Scientist: This site mixes greasy helical surfaces with charged side chains, so a binder must cover hydrocarbon without stranding charges away from water. The target is an HrpB1 family type III secretion apparatus protein from Burkholderiales.

Target sequence: MDETQLPDDPVAALAVRLVEALRDDRLDEAETLLDEMNAMSPETEEHLIFPVLIAIQRGYITEALQYLNTLGEDTAPELKALCLNILGDPTWHYHAQQCLESDDPHVRKAMRQLLEMEPEDEPAALAA

Starting minibinder, 63 residues: SVEELRRRLEAEVRAQFIRDISGLRGSGLTSPREIAAFALPVQARQAVGLRRVRRIVDRARRQ

Computed backbone of the complex, before any changes:
Amino acid sequence: MDETQLPDDPVAALAVRLVEALRDDRLDEAETLLDEMNAMSPETEEHLIFPVLIAIQRGYITEALQYLNTLGEDTAPELKALCLNILGDPTWHYHAQQCLESDDPHVRKAMRQLLEMEPEDEPAALAA
Amino acid sequence: SVEELRRRLEAEVRAQFIRDISGLRGSGLTSPREIAAFALPVQARQAVGLRRVRRIVDRARRQ
């Protein structure tokens, strides 16, 4: 049973299940899980990035980018870089390079992958 | 056909996406933002894979 490894916080547990649904391309389930997260913890700005992840996985890249542009210039530059890369817009390079300085190791890993750079030496928590 | 080649290569890229998210449950992440960021490398790898498929298909169409 994988349930013993879910976070104790019910909102975080839903977020884990949401990302797993994205992994499995079960996008209607991902949206249902997001609705449940928002019902438990309304008005949480941290939840604003999940619609973007779902839209990217559905292939609605232009729509995801438009939504990102409404959220403020610095809210999620890594997602903007990803959307621009998928669209073939060459400005993605600039955004991705800026994100190499991110404090978040998952952001740095993603941007190095977009730039086709060698992986960093990783702490065990990032190893997959 | 070139279109059949494209579909098979894209399916392989998507199958790799499924394998890459392992370890999320054991990661200790408890913040929704950190959990969402965990998915980002996987989506980035998918983007790179699909770009490589496009290059292969374009080369095949020229022949």

Colleague: All structures and binding effects here are computed, not measured. Each mutant is compared with the parent sequence, meaning the best design so far.

Scientist: Binder I18, in helix 1, grazes target R23. True or false: I18→T binds less tightly than the parent sequence.

Colleague: False; it is predicted to bind far more tightly, and the change is kept. T18 rests against target R23, while binder P32 moves from target H47 and F50 to V11 and A12. The smaller side chain may let the binder settle differently.

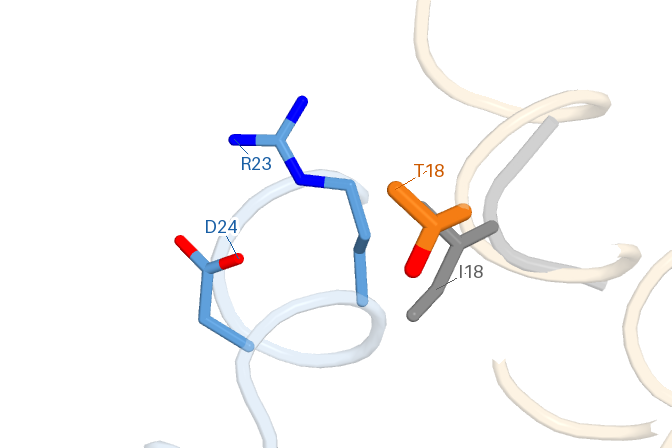
I18→T near target R23 and D24, with the old side chain gray, the new one orange and target residues blue. The close-ups each come from a single predicted structure, whose polar contacts are dashed; a bond that most other predictions lack is treated as absent in the text.

Scientist: Binder Q43, in helix 2, touches target I56 and hydrogen-bonds to Q57 and the L53 backbone. How would Q43→N fare?

Colleague: Likely worse, so Q43 stays. Asparagine touches target L53 but makes neither hydrogen bond, probably because it is one carbon shorter.

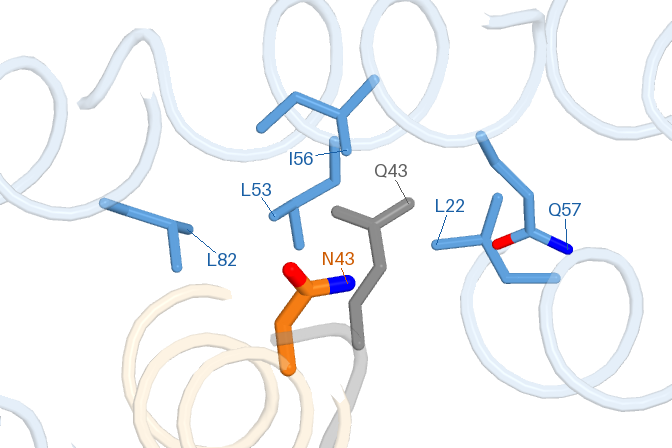
Q43→N with target L53, I56 and Q57.

Scientist: Binder R25, in helix 1, bonds to target E20 and the D2 backbone. Binder I35, in helix 2, covers target A12, A15 and V16. Is R25→E with I35→G enhancing, neutral or detrimental?

Colleague: Severely detrimental in the prediction, with no reliable binding arrangement. Glutamate may repel target E20, and glycine removes a hydrophobic side chain, but their effects cannot be separated.

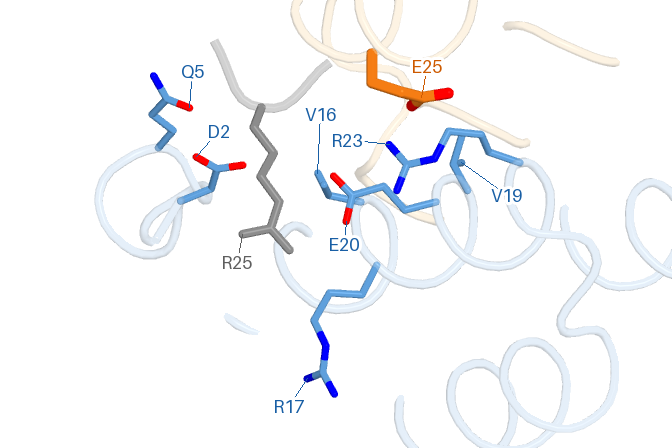
R25→E, overlaid on the parent's pose, near target D2, Q5 and E20.

Scientist: In helix 2, binder A37 touches target H106, and binder A44 brushes target L82 and L114. Does A37→N with A44→V push affinity up or down?

Colleague: Sharply down, as modelled. N37 hydrogen-bonds to target D104, and V44 meets target L82, A110, Q113 and L114. The added contacts don't explain the loss, though branched valine may suit the helix poorly.

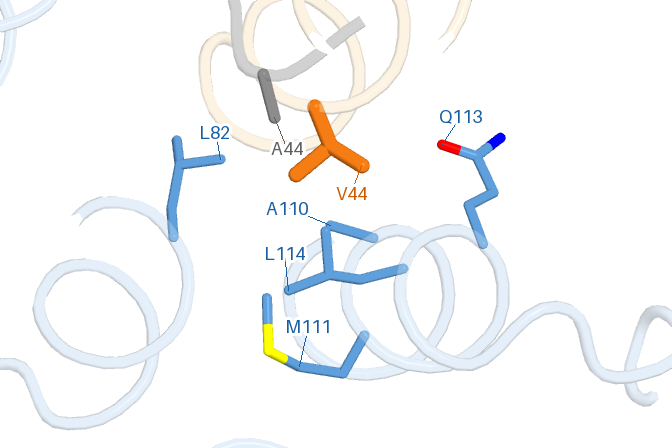
A44→V among target L82, A110, Q113 and L114.

Scientist: Is A44→F alone, at that same light contact, a stronger binder?

Colleague: No, it is predicted to be much weaker. The ring reaches target E78, L82, A110, M111 and L114, but is probably too bulky to let the helix sit comfortably.

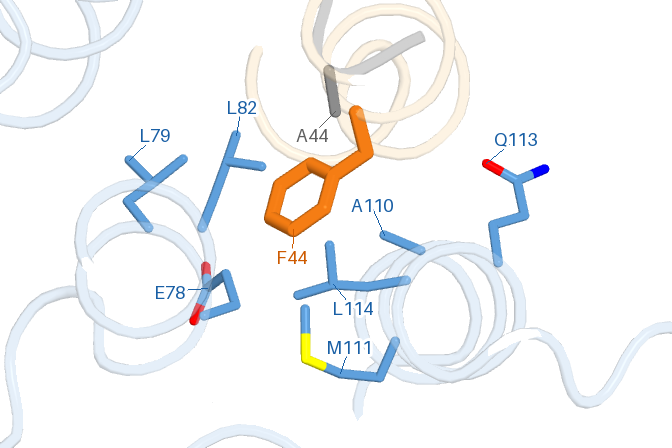
A44→F among target E78, L82, A110, M111 and L114.

Scientist: Binder S22, in helix 1, skims target R23, and binder A37 lies against target H106. Does the S22→D, A37→Y mutant bind less or more avidly?

Colleague: More avidly, by prediction, and both changes join the parent sequence. D22 forms a salt bridge with target R23. Y37 contacts target I49, H106 and V107 and hydrogen-bonds to E78. Charge pairing, aromatic packing or both could be responsible.

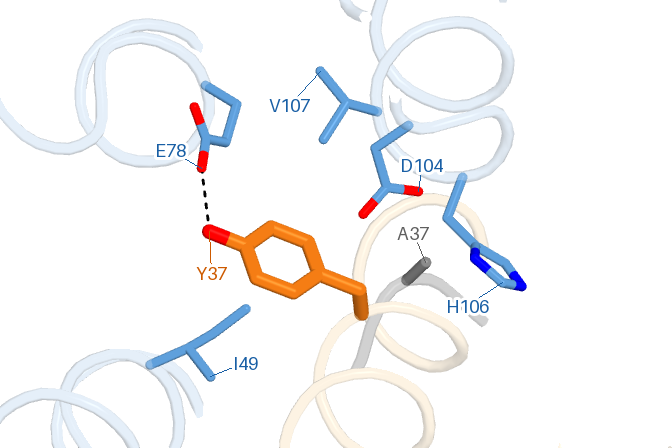
A37→Y with target I49, E78, H106 and V107.

Scientist: Binder P32, in the loop, touches target V11 and A12. Binder L40, in helix 2, meets target E78, V107 and A110. True or false: P32→L with L40→Y binds less tightly.

Colleague: True, with a large predicted loss. L32 touches target V11 and H47, while Y40 meets target I49, E78, L79 and A110. The loop may miss proline's rigidity, or tyrosine may crowd the interface.

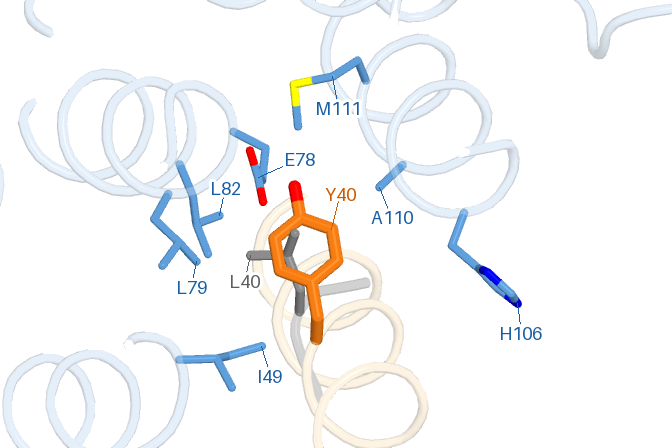
L40→Y with target I49, E78, L79 and A110.

Scientist: Binder L24, in helix 1, covers target V16 and V19, and binder Y37 spans target I49, E78, H106 and V107. How would L24→P with Y37→S fare?

Colleague: Likely far worse. P24 still touches both valines, but proline tends to disrupt helices. S37 keeps target H106 and hydrogen-bonds to D104, yet loses the ring's other contacts. Either change could do the damage.

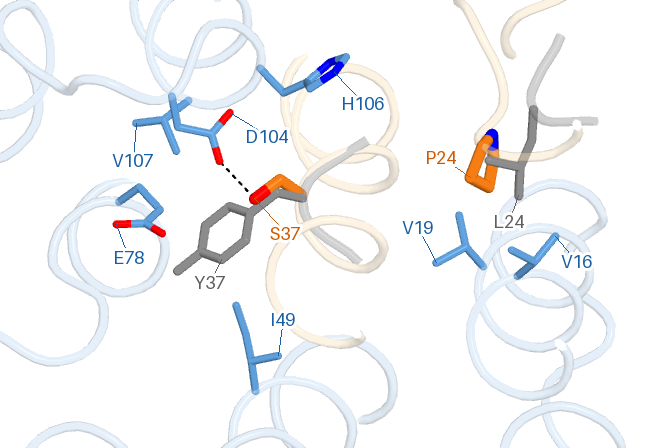
L24→P and Y37→S with target V16, V19, E78, D104 and H106.

Scientist: Take those binder leucines again, L24 on the target valines and L40 against target E78, V107 and A110. Classify L24→K with L40→D: enhancing, neutral or detrimental?

Colleague: Strongly detrimental, as computed, and the binder cannot be placed with confidence. Charges are probably costly on these largely hydrophobic patches, and aspartate may also repel target E78.

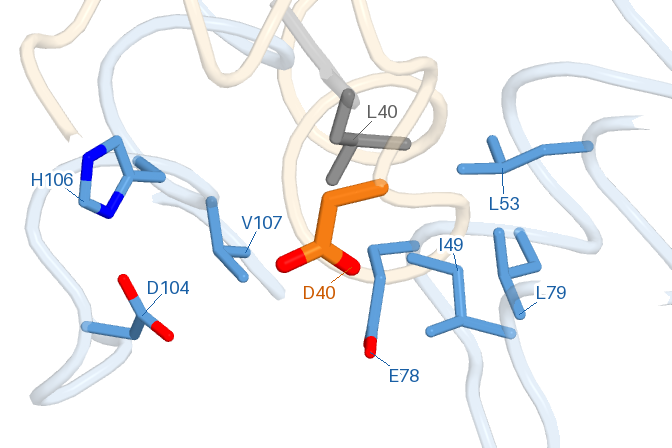
L40→D, overlaid on the parent's pose, near target E78, L79 and V107.

Scientist: Near binder L24 and its valine contacts, binder G26 just reaches target Q5. Does L24→R with G26→I move affinity up or down?

Colleague: Predicted affinity goes far down. R24 finds no stable partner, I26 takes over target V16 and V19, and binder R25 loses its hydrogen bond to target D2. That suggests helix 1 shifts to keep the valines covered, at a cost.

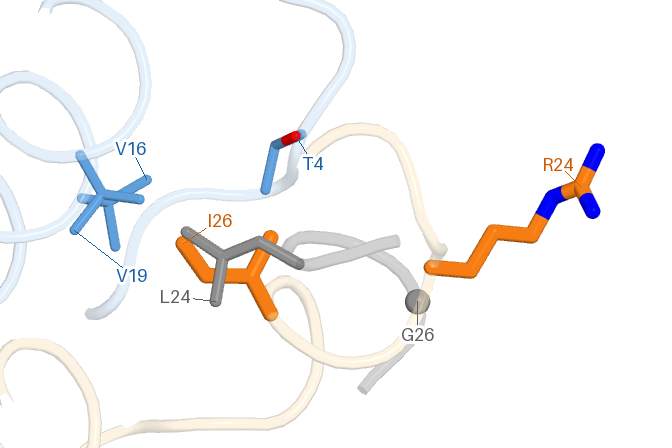
L24→R and G26→I near target T4, V16 and V19, with the old binder overlaid on the new pose.

Scientist: Binder F38, in helix 2, only brushes target H106. Is the F38→Q mutant a stronger binder?

Colleague: No, it is expected to be much weaker. Q38 grazes target K109 and Q113, and such light contacts don't explain the drop. Phenylalanine may support the binder's own structure.

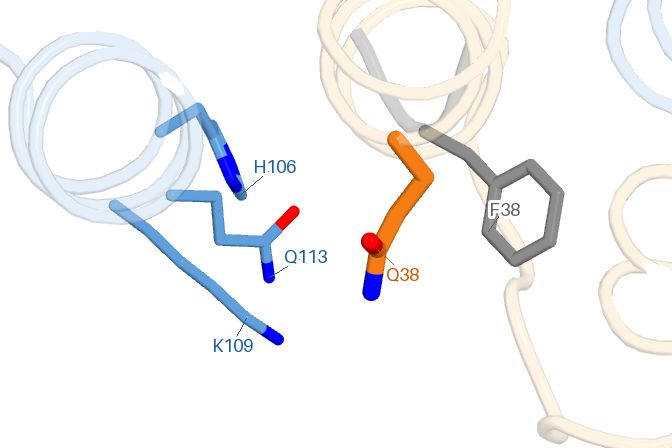
F38→Q near target H106, K109 and Q113.

Scientist: Binder Y37 lies against target I49, H106 and V107 and hydrogen-bonds to E78. Does Y37→F bind less or more avidly?

Colleague: About equally, in the prediction, so tyrosine stays. Phenylalanine keeps the packing without the hydrogen bond, suggesting that the ring matters more than the hydroxyl.

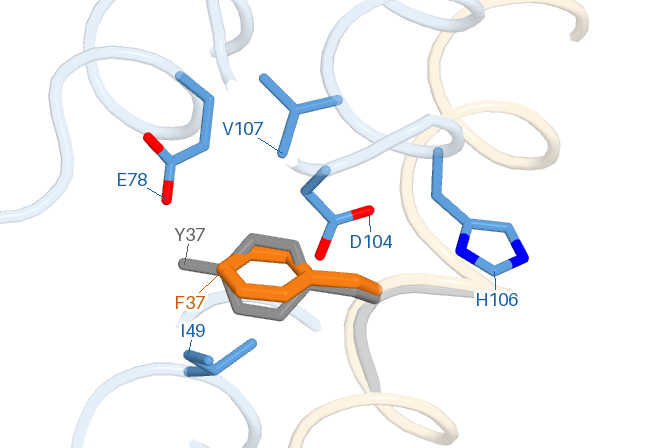
Y37→F with target I49, E78, H106 and V107.

Scientist: Further along helix 2, binder R45 skims target Q113, and binder R51 hydrogen-bonds to target N85. True or false: R45→S with R51→H binds less tightly.

Colleague: True, as modelled. S45 touches target M117, but H51 has no lasting contact. Histidine probably lacks the reach for target N85, though either change may contribute.

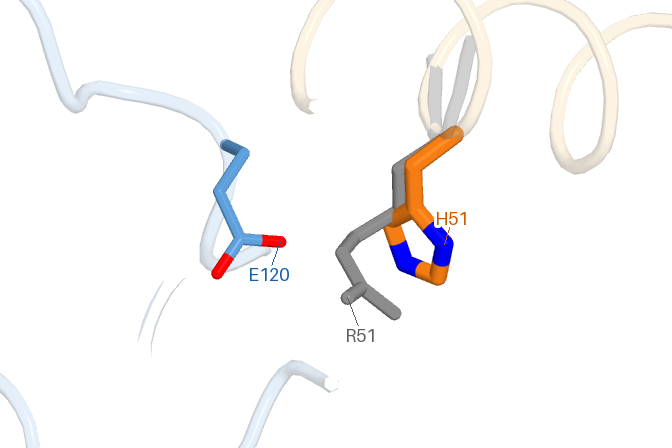
R51→H near target E120, with the old binder overlaid on the new pose.

Scientist: Binder E34 and F38, early in helix 2, both graze target H106. How would E34→S with F38→L fare?

Colleague: Likely much worse. L38 rests on target H106, S34 makes no consistent contact, and binder T18 and D22 lose their interactions with target R23. This fits a structural role for F38, but the serine could also matter.

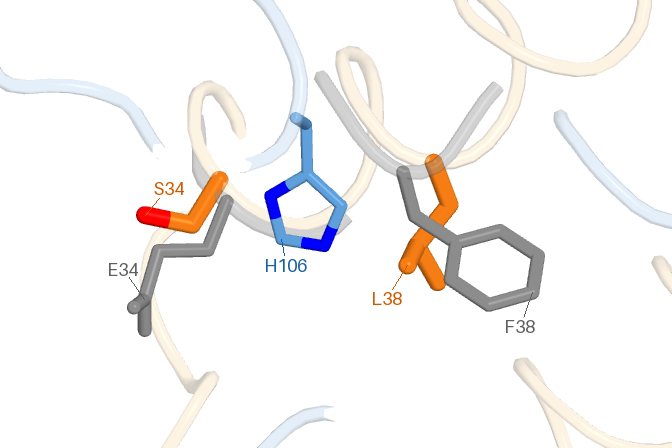
E34→S and F38→L beside target H106.

Scientist: In helix 2, binder P41 contacts target H106, K109 and A110, while binder Q43 hydrogen-bonds to the target L53 backbone. Is P41→G with Q43→N enhancing, neutral or detrimental?

Colleague: Enhancing, by prediction, and both are kept. G41 grazes target Q113, N43 touches target L53, and binder R45 gains a hydrogen bond to target Q113. Since Q43→N alone hurts an earlier parent sequence, removing proline may be what helps, by relaxing the helix. However, Q43 here already lacks its bond to target Q57, so shortening it may also cost less.

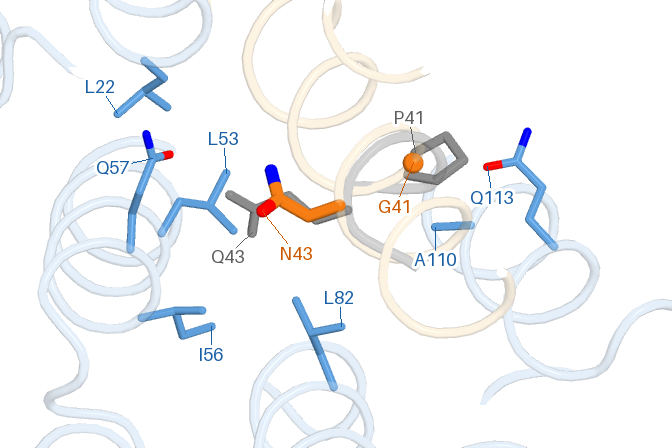
P41→G and Q43→N with target L53, Q57, A110 and Q113.

Scientist: Also in helix 2, binder A36 sits on target E46, I49 and F50, and binder A44 on target L114. Does A36→Q with A44→N push affinity up or down?

Colleague: Neither, the prediction suggests, so the parent sequence stands. Q36 contacts target H47, I49 and F50. N44 keeps target L114 and hydrogen-bonds to the A110 backbone, while binder R45 loses target Q113. Gains and losses may cancel.

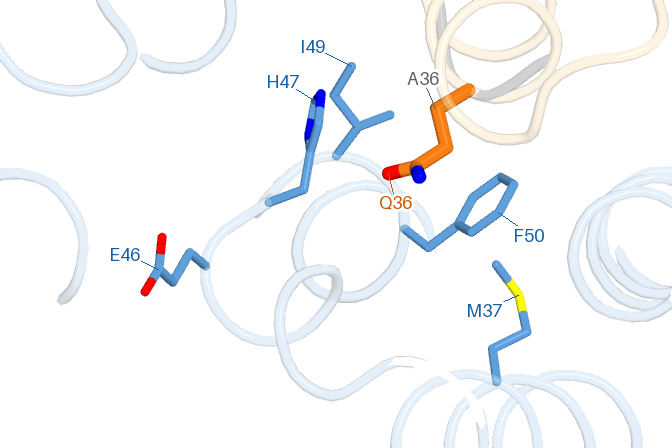
A36→Q with target E46, H47, I49 and F50.

Scientist: Which design is best overall?

Colleague: The one carrying I18→T, S22→D, A37→Y, P41→G and Q43→N. It is predicted to bind far better than the start, with a confidently modelled interface.

Final sequence: SVEELRRRLEAEVRAQFTRDIDGLRGSGLTSPREIAYFALGVNARQAVGLRRVRRIVDRARRQ

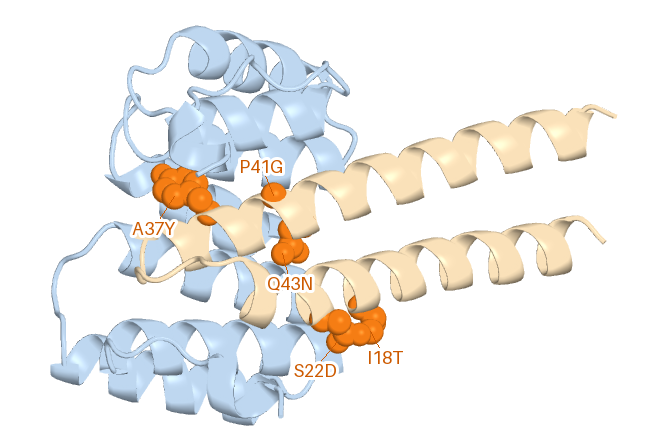
The final complex, with the target pale blue, the binder pale orange and side chains that differ from the start as orange spheres.

Scientist: What does this target want from a binder?

Colleague: The predictions favor hydrophobic cover: binder L24 and I35 over target A12, A15, V16 and V19, binder L40 against target E78 and A110, and an aromatic ring at binder 37 near target I49, H106 and V107. Around that, they favor polar partners: binder T18 and D22 at target R23, and binder arginines 25, 45, 51 and 52 reaching target E20, Q113, N85 and E116. They also favor keeping binder F38, despite its scant contact, and pairing G41 with N43.

They disfavor a large ring at binder 44. From combined changes, where blame is less certain, they also argue against charge at 24 or 40, proline at 24, glutamate at 25 and glycine at 35.